# Substitutions in a nanobody modelled against thioredoxin

The target is thioredoxin: MATTRQFSSFSDLLATTDKPLLVDFYADWCGPCRMMAPILEQVKKHLKSEVEVVKIDSERYPQLSSQYHVQALPTLILFHRGREVQRWEGVQPPEVLIDAIRRL

The starting nanobody, numbered sequentially along its chain, is: QVQLQESGGGLVQAGGSLRLSCAASGRTSSIYAVGWFRQAPGTEREFVAAIKWNSGSTYYADSVKGRFTISIDKAKNTVYLQMNSLKPEDTAVYYCAAYVYLTRYVLYAYWGQGTQVTVSS

Predicted structure:
């Protein structure tokens, strides 16, 4: 139930979201991943309604990590109009993410 | 790069025990954590247990807590999953994954090929 609903919910999000979607693949035990939380808050604060930010727990949804070939934590993937536009492996400064989103 | 080989799977009666091994080779000095996952046919892969390489901190899925124990032998670069009180619903292919620092800012995952565990009633 929850697995099917969550998988369908992410697919639905990709299909229905018309603004940039920044996805953060993480795990609770992942030390570097914890550094991304304040960075993503800065990105959301700066871009407000210009971006949708979603975090995906790789322990809970390893099938999504496999589907998108995520092999590193954290991995950030920027989607626009249902397509992957850019990805980053590892902690990124907020300026890098903001600039990438603004250029869409 | 890190290579992982699972072993120790097999057929066991319900209530029985089995110990899985995950042997790591290659650049093992940068391993941060090793986890076990499992997947039964027609289901999604699910988390089972993980251990941090240096601290020995352990993490368990609720469904296995109290029955499974993850441990590490650093001298052999091997992580074990001791599975006790096995149930038919534990039947799955079990995979280990090693999370390795590429830099201090990123962990990269390496996966084994899996080992079959079948628990008969």
């Amino acid at each position: 139930m929850a697995t099917t609903r969550q998988f369908s919910s992410f697919s639905d999000l990709l299909a229905t979201t018309d603004k940039p979607l920044l996805v953060d693949f993480y795990a609770d035990w992942c030390g570097p991943c914890r550094m991304m939380a304040p960075i993503l808050e800065q990105v959301k604060k700066h871009l407000k309604s210009e971006v949708e930010v979603v975090k995906i727990d790789s322990e809970r949804y390893p099938q999504l990590s496999s589907q998108y070939h995520v092999q590193a934590l954290p991995t950030l993937i920027l989607f626009h109009r249902g397509r992957e536009v850019q990805r980053w492996e590892g902690v990124q400064p907020p300026e890098v993410l903001i600039d990438a989103i603004r250029r869409l | 790069q890190v290579q992982l080989q699972e072993s120790g799977g097999g057929l066991v009666q319900a209530g029985g025990s089995l110990r899985l091994s995950c042997a790591a080779s290659g650049r093992t000095s940068s391993i941060y954590a090793v986890g076990w996952f499992r997947q039964a046919p027609g289901t999604e892969r699910e988390f089972v247990a993980a251990i941090k390489w240096n601290s020995g901190s352990t993490y368990y899925a609720d469904s296995v807590k109290g029955r499974f124990t993850i441990s590490i032998d650093k001298a052999k670069n091997t992580v074990y999953l001791q599975m006790n009180s096995l149930k038919p619903e534990d039947t799955a292919v079990y995979y280990c994954a090693a999370y390795v620092y590429l830099t201090r800012y990123v962990l990269y995952a390496y996966w084994g090929q899996g080992t079959q565990v079948t628990v008969s009633s």

All structures and binding outcomes below are computational predictions, and none has been measured.

## Candidate 1: Y99Q + Y105R

With Y99Q + Y105R in CDR3, the nanobody ranks far lower than the starting design. Originally, Y99 lies against the target's W29, while Y105 covers the target's M35 and V91 and forms a backbone hydrogen bond with V91. The variant has no reliable modelled pose. Replacing aromatic rings with flexible polar chains probably suits these nonpolar surfaces poorly, but the effects cannot be separated. The starting design is kept.

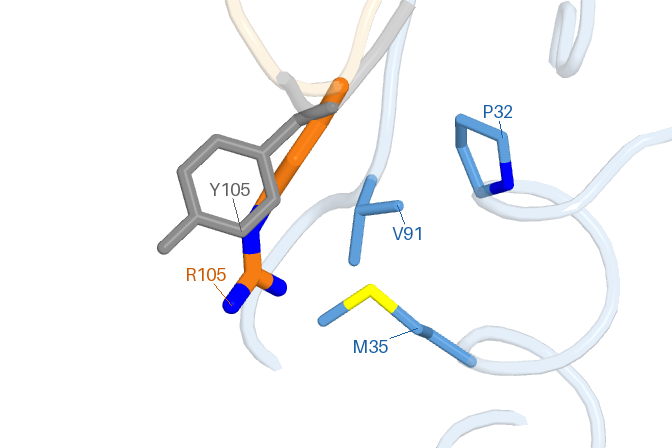
Y105R is overlaid on the earlier pose near target P32, M35 and V91, with the old side chain gray, the new one orange and target residues blue. Here and below, any dashes link polar atoms that lie close in one sampled model; the text goes by what most predictions agree on, which may be fewer bonds.

## Candidate 2: T103N + A109I

The CDR3 pair T103N + A109I is predicted to bind better than the starting design. Position 103 has no consistent target contact as either residue. A109 holds the target's Q71 through a backbone hydrogen bond, and isoleucine preserves that bond while adding side-chain packing against Q71 and A72. Fuller coverage of this target loop is a plausible source of the gain, although N103 may contribute. Both substitutions are carried forward.

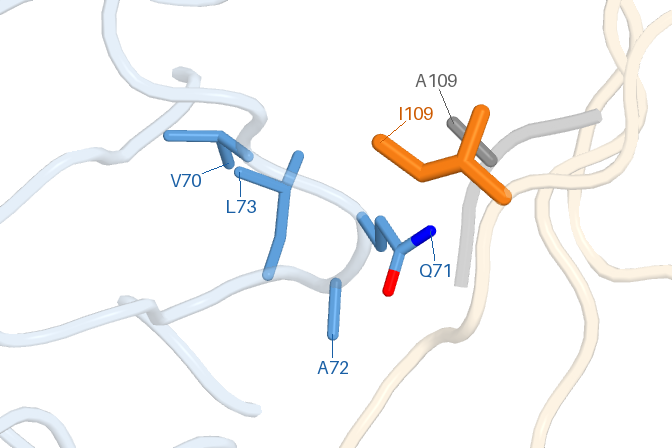
A109I is shown beside target V70, Q71, A72 and L73.

## Candidate 3: K52L + Y108R

Predicted affinity is higher with K52L + Y108R than for the best design so far. In CDR2, leucine takes over lysine's contact with the target's W29. It offers the indole ring a nonpolar partner and removes a positive charge that sits near the target's R34 in the starting model. In CDR3, R108 still touches the target's Q71 but gives up tyrosine's hydrogen bond to it and its packing on A72. The contacts do not clearly explain the gain, and both substitutions are retained.

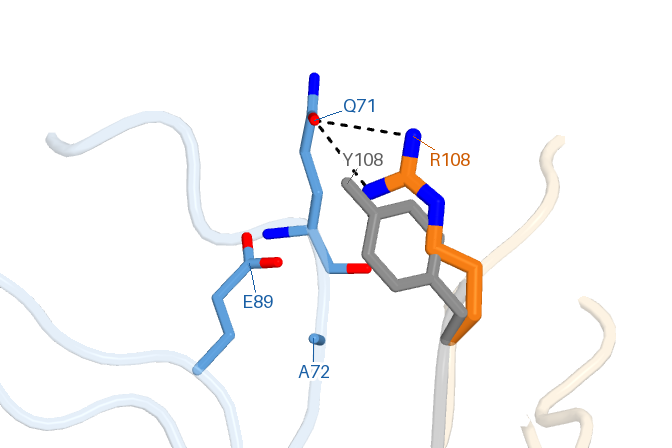
Y108R appears with target Q71, A72 and E89.

## Candidate 4: Y59F + L107N

Y59F + L107N is a far poorer predicted binder than the best design so far. Beforehand, Y59 in CDR2 rests on the target's W29. L107 in CDR3 fits against the target's C30 and P32, with its backbone hydrogen-bonded to L73. The variant cannot be placed on the target with confidence. Phenylalanine preserves a ring, whereas asparagine brings a polar amide to a nonpolar site, so L107N is the likelier cause on chemical grounds. Neither is adopted.

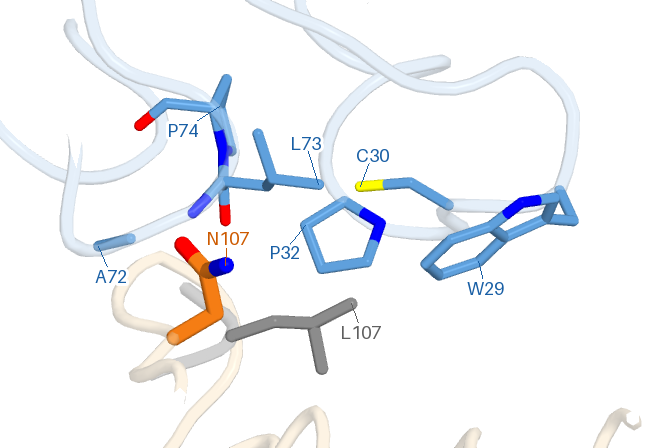
L107N is superimposed on the earlier pose among target W29, C30, P32, A72, L73 and P74.

## Candidate 5: R108G + I109A

The CDR3 combination R108G + I109A ranks far below the best design so far. G108 only grazes the target's Q71 and A72, and A109 loses isoleucine's packing and its backbone hydrogen bond to Q71. Other contacts also disappear: framework F37 with target P62, L52 with target W29, and Y99 with target L73. Removing bulk and adding a flexible glycine may loosen the loop enough to disturb the wider interface. R108 and I109 stay.

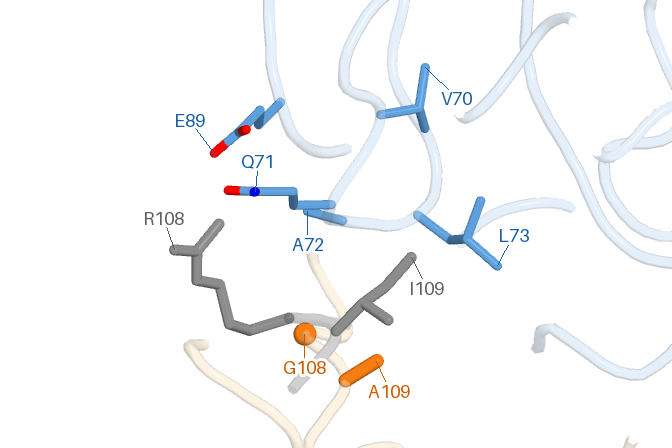
I109A and R108G are drawn with target V70, Q71, A72, L73 and E89.

## Candidate 6: V100A

V100A ranks about level with the best design so far. Neither valine nor alanine at this CDR3 position makes a lasting contact with the target, so shortening the side chain appears to cost little and add little. V100 is kept.

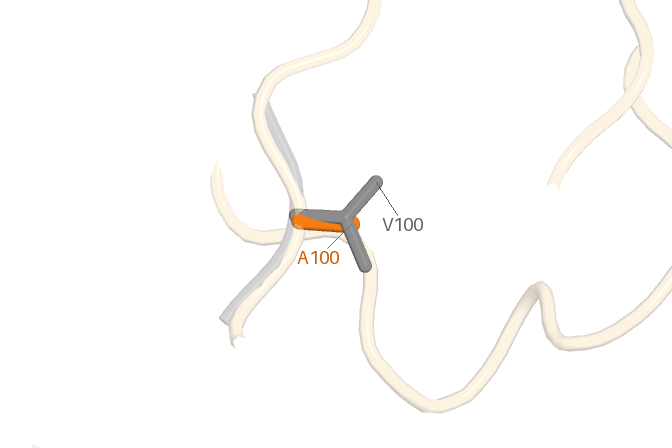
V100A is shown with no target residue near enough to draw.

## Candidate 7: L102R + R104P

L102R + R104P, both in CDR3, is computed to be favorable. Position 102 has no stable target contact before or after, and position 104 only brushes the target's P32 and M35 as either residue. Direct contacts therefore do not account for the result. Proline restricts the backbone and might steady the loop, while arginine suits a solvent-facing site better than leucine, but these are conjectures. The pair joins the best design so far.

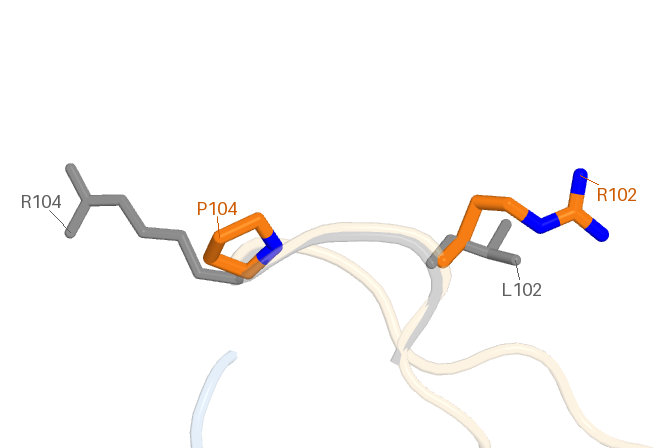
R104P and L102R are shown, with no target residue within drawing range.

## Candidate 8: Y105R + R108S

With Y105R + R108S in CDR3, predicted affinity is far lower than for the best design so far. The nanobody adopts a different pose. Y105's packing on the target's M35 and V91 and its backbone bond to V91 are gone, and R105 meets the target's V96 instead. S108 loses even arginine's glancing contact with Q71 and A72. Y105R also features in candidate 1, which suggests that arginine is a poor replacement for this ring, though it is paired each time. Both substitutions are discarded.

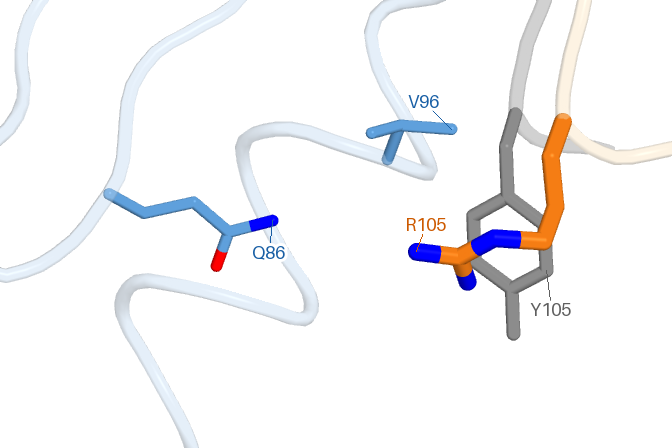
Y105R is shown near target Q86 and V96, with the old binder laid onto the new pose.

## Candidate 9: Y101E

Y101E in CDR3 ranks higher than the best design so far. Y101 leans on the target's P32, whereas glutamate makes no steady contact, and the nanobody's V106 also loses its contact with the target's E89. These losses do not explain the improvement. The negative charge might complement the target's R34 at a distance or alter the loop's shape, but no such interaction is established. E101 is carried forward.

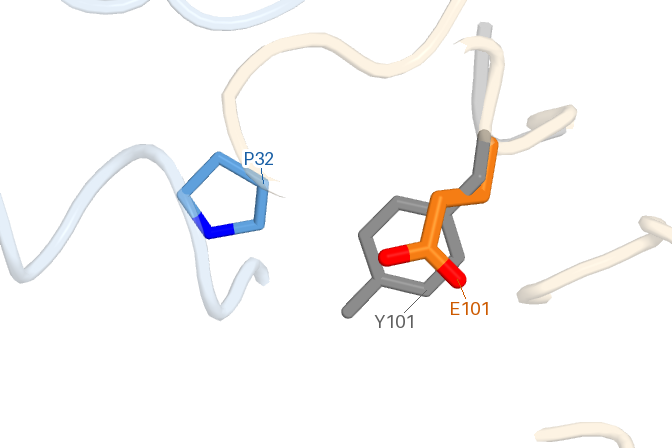
Y101E is shown alongside target P32.

## Candidate 10: R108K + I109A

The CDR3 pair R108K + I109A is predicted to bind worse than the best design so far. In that design, R108 now forms a salt bridge with the target's E89, and lysine maintains it. A109 keeps the backbone hydrogen bond to the target's Q71 but lacks isoleucine's packing on Q71 and A72. Together with candidates 2 and 5, this points to the value of isoleucine's side chain, although lysine may share the cost. Neither change is kept.

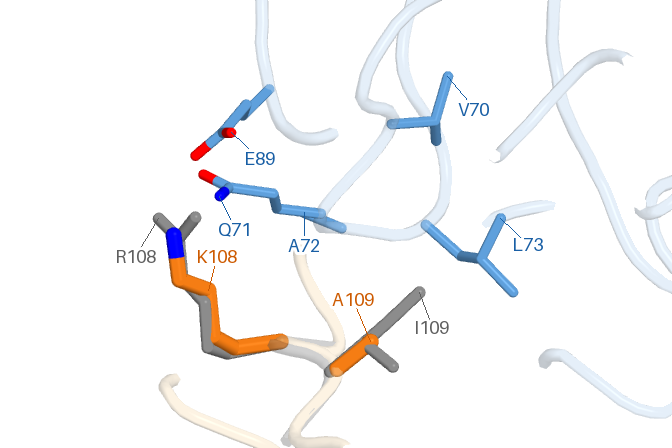
I109A and R108K appear beside target V70, Q71, A72, L73 and E89.

## Candidate 11: Y32S + Y105D

Y32S + Y105D is computed to be strongly unfavorable. In CDR1, Y32 packs against the target's W29 and hydrogen-bonds to the backbone of W29 and G31; the much shorter serine makes no steady contact. In CDR3, D105 retains the backbone bond and packing with the target's V91 but no longer reaches M35, and it puts a charge beside a nonpolar patch. A new contact between the nanobody's L107 and the target's W29 evidently does not compensate. Both tyrosines remain.

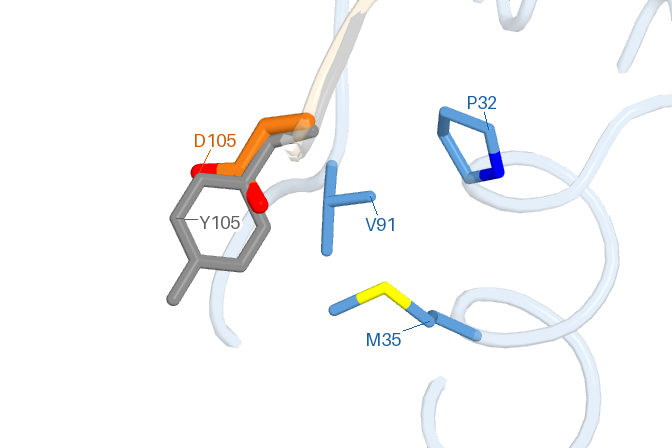
Y105D is drawn with target P32, M35 and V91.

## Candidate 12: L52F + I109Y

The nanobody carrying L52F + I109Y ranks far lower than the best design so far. L52 in CDR2 normally sits against the target's W29, and I109 in CDR3 against Q71 and A72, with a backbone bond to Q71. With aromatic rings at both positions, no dependable pose emerges. One or both rings may be too bulky for the available space, but there are no contacts with which to check this. The pair is set aside.

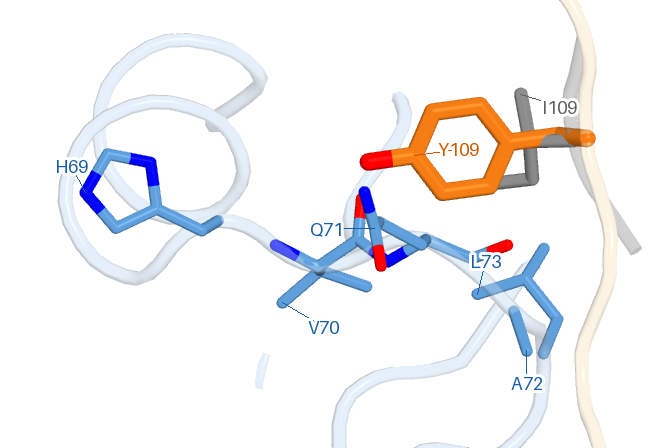
I109Y is overlaid on the earlier pose near target H69, V70, Q71, A72 and L73.

## Candidate 13: Y59F

Y59F alone leaves predicted affinity essentially unchanged. This CDR2 ring still packs against the target's W29, so its hydroxyl seems dispensable, even though the nanobody's Y32 loses its hydrogen bond to the W29 backbone. The result also makes L107N the more probable cause of candidate 4's drop, although the surrounding sequence has since changed. Y59 is retained.

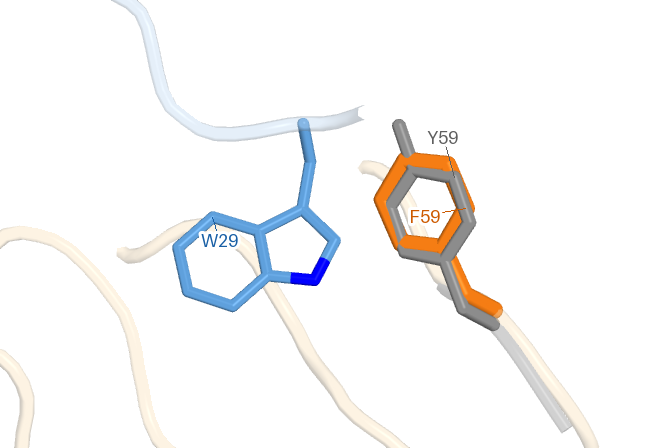
Y59F is shown next to target W29.

## Candidate 14: L52Q + Y105F

L52Q + Y105F is a poorer predicted binder than the best design so far. In CDR2, Q52 keeps the contact with the target's W29 and adds a hydrogen bond to its backbone. In CDR3, F105 preserves the packing on the target's M35 and V91 and the backbone bond to V91. The contacts thus offer no clear reason for the decline. Burying glutamine's amide may cost more than its bond returns, or the tyrosine hydroxyl may matter indirectly. L52 and Y105 stay.

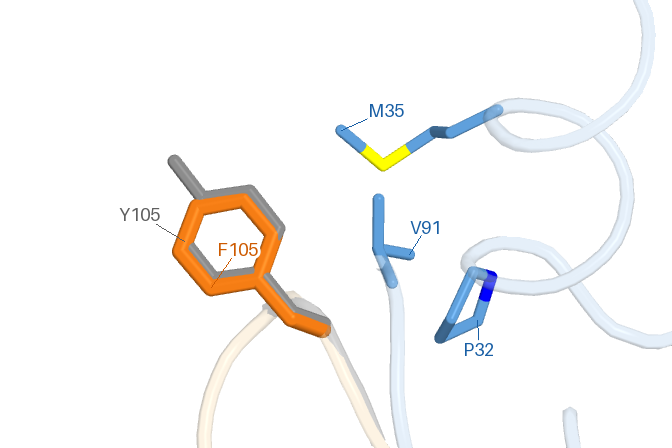
Y105F appears with target P32, M35 and V91.

## Candidate 15: Y32F

The CDR1 substitution Y32F ranks lower than the best design so far. Phenylalanine still lies against the target's W29 but cannot hydrogen-bond to the backbone of W29 and G31. Because only the hydroxyl is removed, the comparison suggests that this group helps anchor CDR1, in contrast to the hydroxyl of Y59. Y32 is kept.

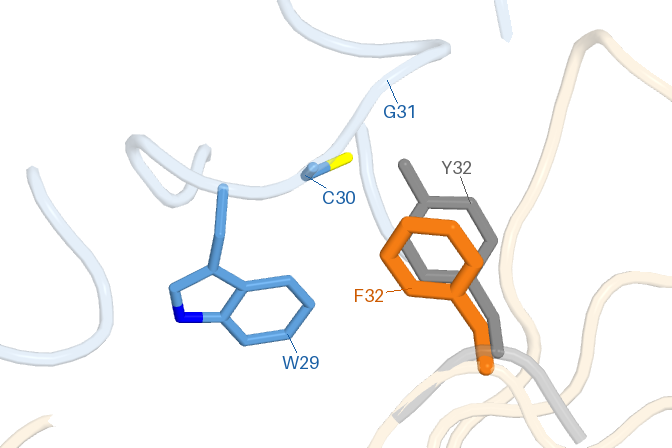
Y32F is shown beside target W29, C30 and G31.

## Candidate 16: Y32A + L107N

Y32A + L107N is predicted to bind far worse than the best design so far. Alanine in CDR1 loses tyrosine's packing on the target's W29 and its hydrogen bonding to W29 and G31. In CDR3, N107 keeps the contact with the target's P32 and the backbone bond to L73 but loses C30. Framework E44 gains a hydrogen bond to the target's Q63, which apparently cannot offset these losses around the target's W29 to P32 segment. Neither substitution is adopted.

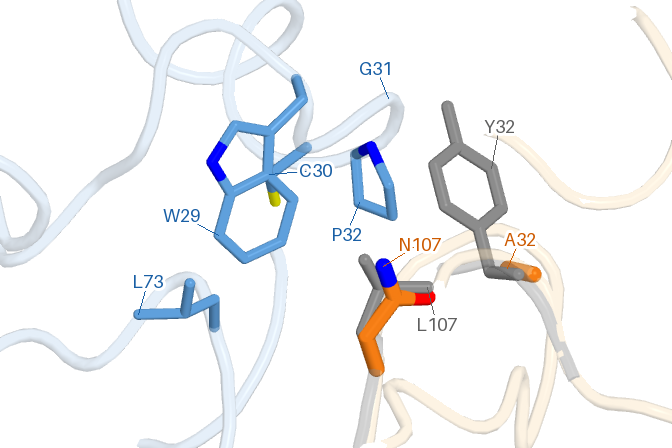
L107N and Y32A are drawn among target W29, C30, G31, P32 and L73.

## The final design

Candidate 9 is the best overall. It carries K52L + Y101E + L102R + T103N + R104P + Y108R + A109I, ranks far higher than the starting design and has a confidently modelled interface.

Its sequence is: QVQLQESGGGLVQAGGSLRLSCAASGRTSSIYAVGWFRQAPGTEREFVAAILWNSGSTYYADSVKGRFTISIDKAKNTVYLQMNSLKPEDTAVYYCAAYVERNPYVLRIYWGQGTQVTVSS

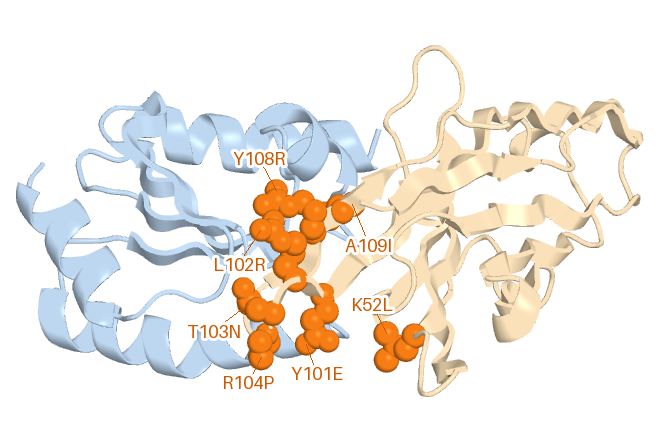
The final complex shows the target in pale blue and the nanobody in pale orange, with side chains that differ from the start as orange spheres.

## What the predictions favor against thioredoxin

The predictions favor surrounding the target's W29 with aromatic and nonpolar side chains, here the nanobody's Y32, A33, L52, Y59 and Y99. Position 32 does best as tyrosine, whose hydroxyl reaches the target backbone, while phenylalanine serves about equally well at 59.

CDR3 forms backbone hydrogen bonds from Y105, L107 and I109 to the target's V91, L73 and Q71, respectively. The favored side chains reinforce these bonds: tyrosine over M35 and V91, leucine against C30 and P32, and isoleucine against Q71 and A72. A positive residue at 108 pairs with the target's E89. Framework F37, E44 and F47 touch the target's P62, Q63 and E59, but are never varied.

Positions 100 to 104 make little direct contact in the final design and tolerate change, with several substitutions there improving predicted binding. The changes to avoid are removing the hydroxyl or ring at 32, placing charge at 105 or a polar amide at 107, shrinking 108 and 109, and introducing rings at 52 and 109 together. Apart from the hydroxyl at 32, these cautions rest on paired substitutions, so each position's share remains an inference.